How does a small helical protein grip a surface that is partly oily and partly charged? That is the problem posed by the target here, an archaeal transcription regulator PadR N-terminal domain-containing protein. Its mostly helical site mixes leucines and aromatic rings, which favor burial, with polar groups that need either water or a partner. The structures and binding effects below are all model predictions, and experiments might show otherwise.

The target sequence is: MTEDPKKQFVQRISRSFLDILILRLIQAEPMWGYKIIKKTESLFEIKLRHGAIYPLLNTLEAEGYARSEKITKKGRIRKVYEITPKGIQLIDAYHEVLKEQLEKLDLQKEA

The starting binder, 70 residues long, is: SQEEREYLREIVAFLREAAPDVKVSGDPELARKLLRVLRKFLRMARRLGMEDAVREIERYIRIGERVAAQ

In the starting design, the binder's first helix lays I11 and F14 against target leucines and extends to the target's F17, R24, L43 and F44. Its second helix runs along the target's L98, L102 and L105 and forms salt bridges with nearby acidic residues. Each change is made to the best design so far.

Is D to T at position 27 predicted to help or harm binding? It is predicted to harm it greatly, and the change is dropped. The binder's D27 sits in the loop between these two helices and only grazes the target's H95. With threonine, which is uncharged and branches next to the backbone, the binder has no reliable placement. So faint a contact does not explain so large a loss.

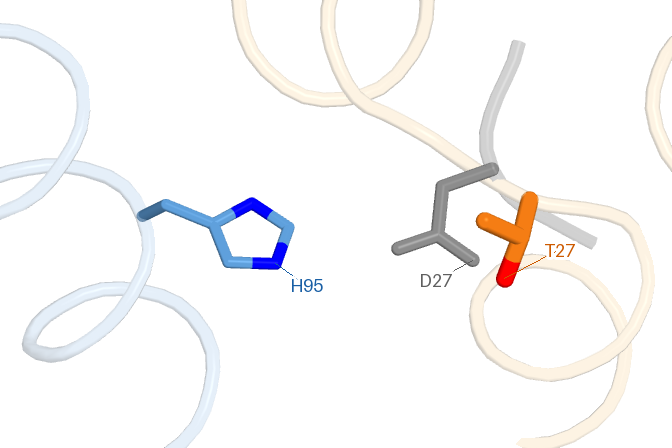
D to T at position 27, overlaid on the earlier design's pose, with the old side chain gray, the new one orange and the target's H95 blue. These views use one predicted model apiece and draw its polar contacts as dashes; the discussion ignores those that don't recur across predictions.

What is the expected effect of L to N at position 30? It is expected to diminish binding sharply, so leucine stays. The binder's L30, in the second helix, rests against the target's L98, whereas the asparagine design cannot be positioned with confidence. A short polar amide is probably a poor replacement in this oily contact.

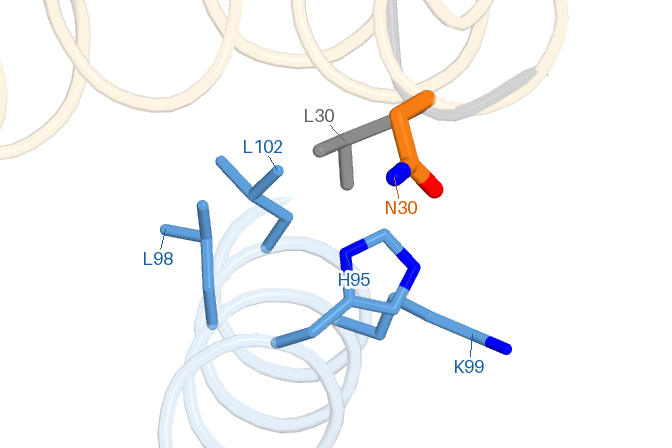
L to N at position 30, overlaid on the earlier pose, with the target's H95, L98, K99 and L102.

Is predicted binding lost with A to L at position 18? Yes, it declines, and alanine is retained. The binder's A18, in the first helix, just reaches the target's L98. Leucine might seem able to enlarge that contact, but no dependable complex emerges. There may be room here for only a small side chain.

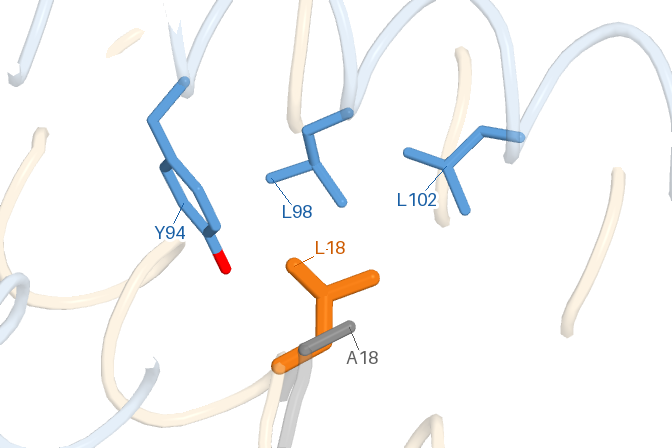
A to L at position 18, with the target's Y94, L98 and L102.

In which direction does L to I at position 34 push computed binding? Steeply downward, and the change is discarded. The binder's L34, in the second helix, lies against the target's L102, while with isoleucine the binder's placement is uncertain. Both side chains are oily and equal in size, so isoleucine's branching near the backbone may be what fits badly.

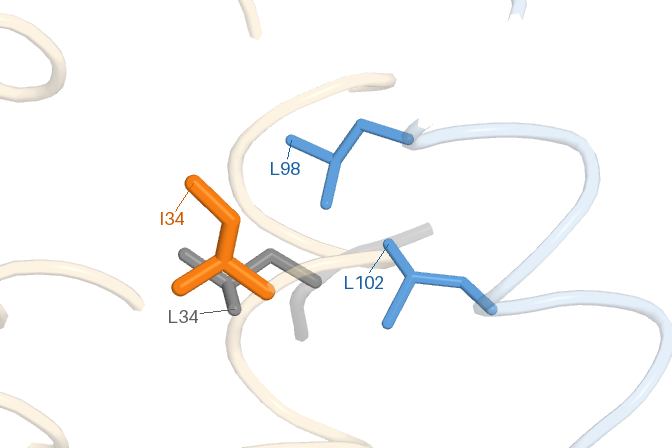
L to I at position 34, with the target's L98 and L102.

How should the design with L to Y at position 30 rank against the best design so far? Far below it in predicted binding, so leucine again stays. The contact with the target's L98 gives way to a complex too uncertain to interpret. Since both asparagine and tyrosine fare badly, this position may need a side chain that is nonpolar and moderate in size.

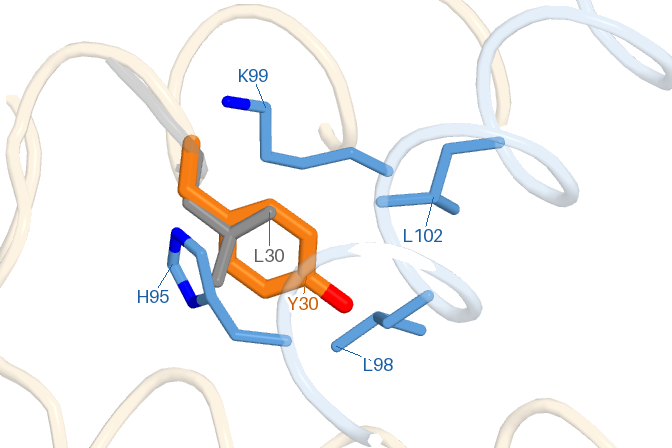
L to Y at position 30, overlaid on the earlier pose, with the target's H95, L98, K99 and L102.

Would E to N at position 17 improve the binder? No, it is predicted to be a lateral move and is not adopted. Either side chain at this first-helix position leans on the target's F17, although elsewhere the binder's V24 loses touch with the target's L21. The contact with the ring apparently does not need a negative charge.

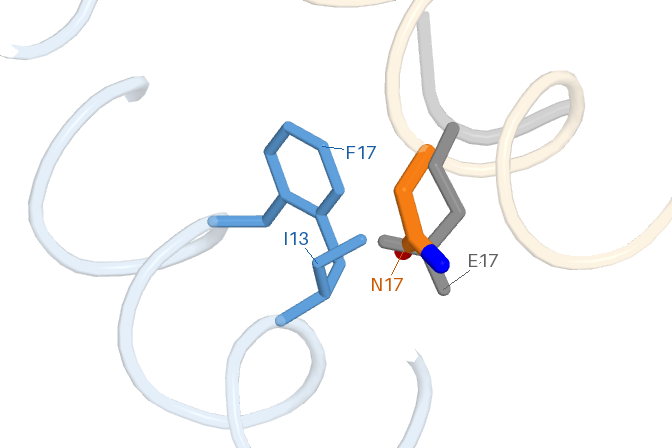
E to N at position 17, with the target's I13 and F17.

Does V to P at position 22 help or harm modelled binding? It harms it severely, and valine remains. The binder's V22 only brushes the target's L98, yet the proline design has no trustworthy placement. Proline lacks the backbone NH used in helical hydrogen bonds, so it may distort this part of the first helix.

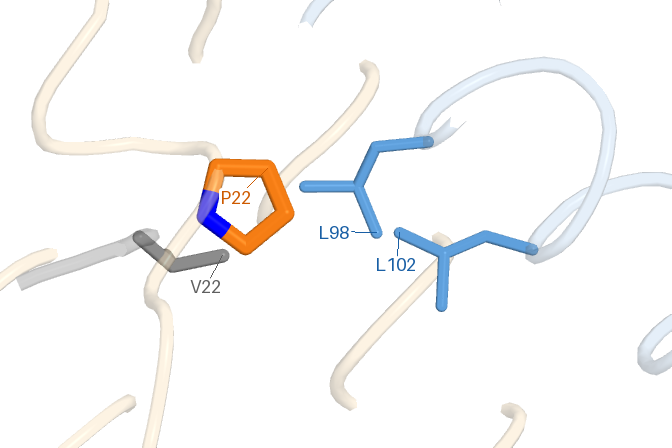
V to P at position 22, overlaid on the earlier pose, with the target's L98 and L102.

What effect should be expected from D to Y at position 21? It is expected to enhance binding greatly, and this becomes the best design so far. The binder's D21, in the first helix, touches the target's Y94 and forms a salt bridge with its R24. Tyrosine gives up the salt bridge but still touches both, reaches the target's I20, H95 and L98, and hydrogen bonds to H95. Elsewhere, the binder's A18 settles against the target's L98, and the binder's D27 meets H95 with a hydrogen bond of its own. A broad ring tipped with a hydroxyl seems to suit this mixed patch, covering oily surface while offering histidine a partner.

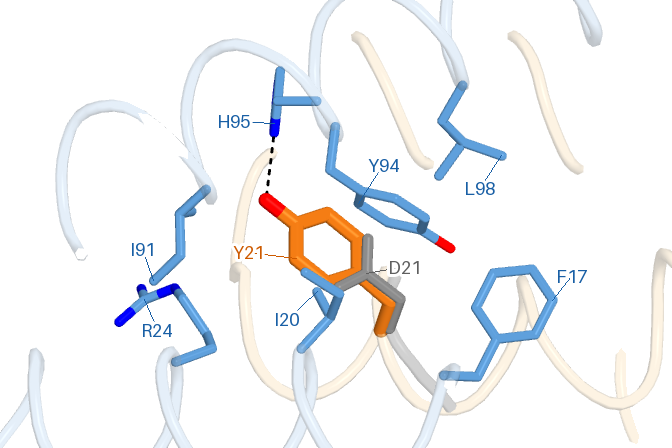
D to Y at position 21, with the target's F17, I20, R24, I91, Y94, H95 and L98.

Is binding lost with R to I at position 36? No, it is predicted to be about preserved, and the Y21 design carries on without this change. The binder's R36, in the second helix, forms a salt bridge with the target's D106, which isoleucine touches without pairing charges. Meanwhile, the target's L21 trades contact with the binder's V24 for contact with its P20. This salt bridge seems to add little, perhaps because water competes for both charges.

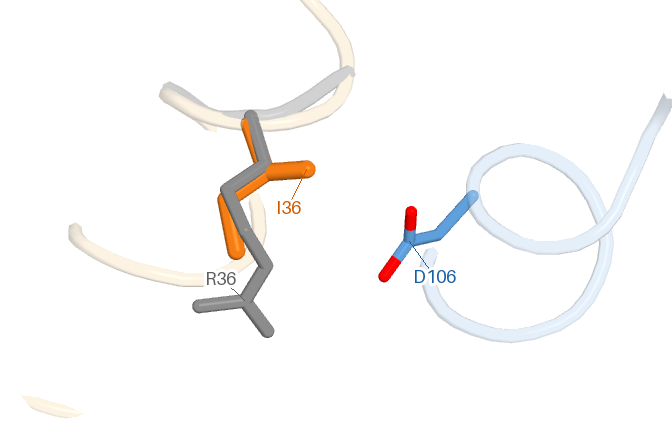
R to I at position 36, with the target's D106.

With Y21 in the binder, which way does E to N at position 17 push predicted binding? Nowhere to speak of, so glutamate stays. Both side chains again rest on the target's F17. Similar results in two backgrounds suggest that either polar residue serves here.

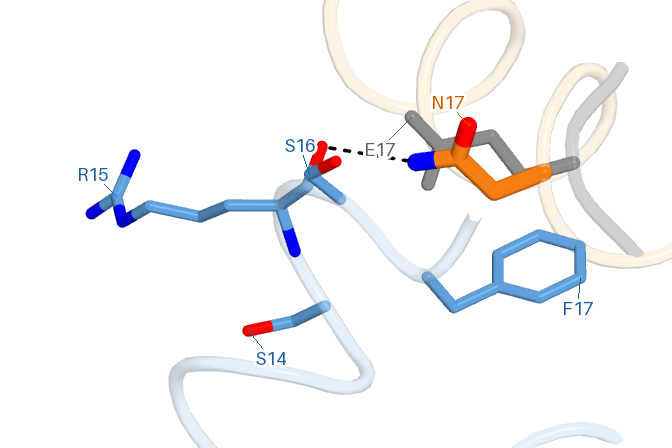
E to N at position 17, with the target's S14, R15, S16 and F17.

Where does L to F at position 30 rank in computed binding? Below the best design so far, and it is set aside. In the Y21 design, the binder's L30 lies against the target's K99. Phenylalanine keeps that contact and adds the target's H95, L98 and L102, while the binder's F14 picks up the target's F9. However, the binder's D27 loses both its contact and its hydrogen bond with H95. The ring may crowd its neighbors, which would also fit the poor result with tyrosine at position 30.

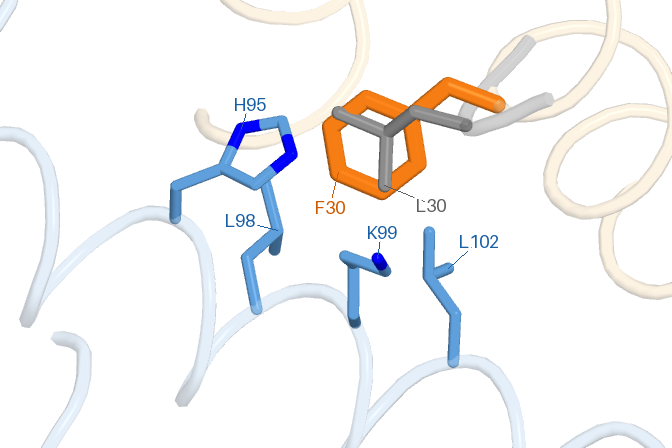
L to F at position 30, with the target's H95, L98, K99 and L102.

Would D to Y at position 27 improve on the best design so far? No, it is a predicted setback, and aspartate is kept. Tyrosine still touches the target's H95 but lacks aspartate's hydrogen bond to it. The binder's A18, Y21 and K33 also lose their packing against the target's L98, H95 and E103, respectively. Together with the threonine result, this suggests that aspartate helps the loop seat the flanking helices.

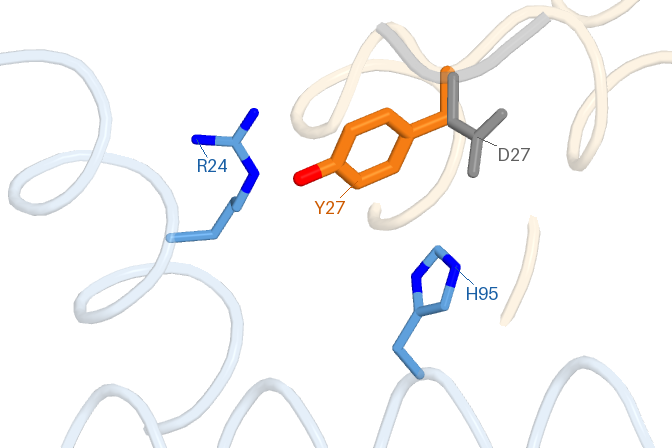
D to Y at position 27, with the target's R24 and H95.

Does I to M at position 11 help or harm predicted binding? Neither, really, and isoleucine remains. Both side chains reach from the binder's first helix to the target's L105. The flexible methionine appears to supply much the same nonpolar surface.

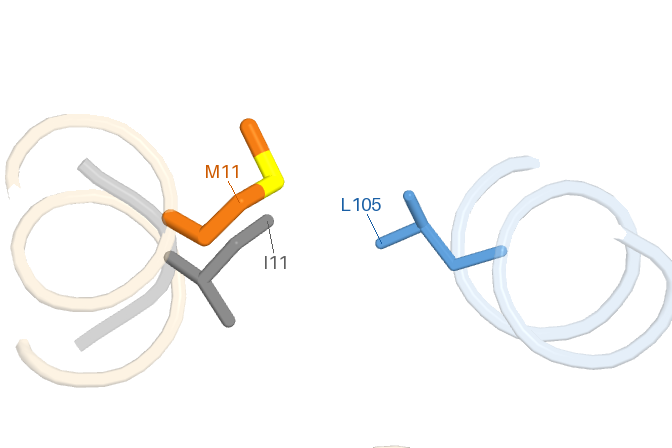
I to M at position 11, with the target's L105.

What is V to F at position 37 expected to do? It is expected to weaken binding greatly, so valine stays. From the second helix, the binder's V37 meets the target's L102, L105 and D106, of which phenylalanine keeps only the leucines. The binder's A18, K40 and F41 lose their packing against the target's L98, D106 and L105, respectively. New contacts from the binder's F14 to the target's F17 and from its L30 to the target's L98 do not compensate. The ring is probably too bulky and shifts the helix.

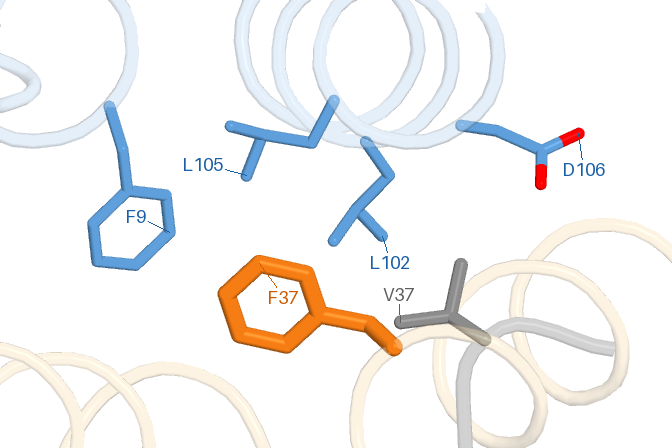
V to F at position 37, with the target's F9, L102, L105 and D106.

Is modelled binding lost with P to I at position 20? No, it is gained, and this design, which also carries Y21, becomes the best so far. The binder's P20, in the first helix, touches the target's F44. Isoleucine holds that contact and extends to the target's F17, L21 and L43, although the binder's A18 slips away from the target's L98. Fuller coverage of this oily cluster is the likely benefit, and removing proline may also steady the helix.

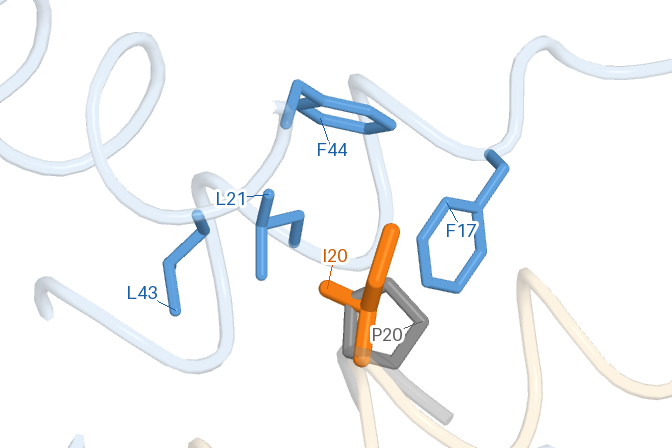
P to I at position 20, with the target's F17, L21, L43 and F44.

In which direction does L to N at position 34 move predicted binding? It stays about where it is, and leucine is retained. Asparagine still touches the target's L102. The binder's Y7 and L30 gain contacts with the target's K6 and L98, respectively, and its E17 forms a salt bridge with the target's R12. Like leucine, asparagine does not branch at its first side-chain carbon, so shape may matter more here than oiliness. That inference is tentative, because isoleucine is tested only in the starting design.

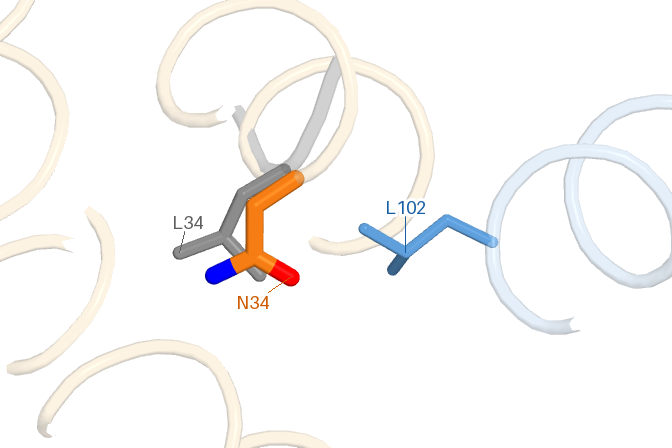
L to N at position 34, with the target's L102.

The best design overall combines D to Y at position 21 with P to I at position 20. It is predicted to bind far better than the start, with a confidently modelled interface.

Its sequence is: SQEEREYLREIVAFLREAAIYVKVSGDPELARKLLRVLRKFLRMARRLGMEDAVREIERYIRIGERVAAQ

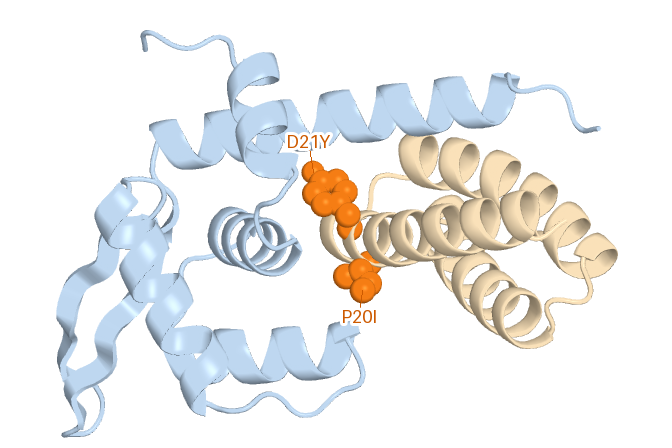
The whole final complex, with the target pale blue, the binder pale orange and the changed binder side chains, I20 and Y21, as orange spheres.

For this target, the predictions favor a first helix that covers nonpolar surface generously. Binder position 20 does best with an oily side chain, isoleucine, against the target's F17, L21, L43 and F44. Position 21 favors tyrosine, whose ring lies among the target's R24, Y94 and L98 while it hydrogen bonds to H95. The binder's I11, F14, L30, V37 and F41 cover the leucine-rich stretch from the target's L98 to L105, and its K33, R36, K40 and R43 supply polar partners alongside, though several of these positions are never varied.

On the binder, the predictions also favor keeping a small alanine at 18, aspartate in the loop at 27, a medium-sized leucine at 30 and a compact valine at 37. They tolerate methionine at 11, asparagine at 17 or 34 and isoleucine at 36. They argue against extra bulk at 18, 30 or 37, a polar side chain at 30, isoleucine at 34 and proline at 22.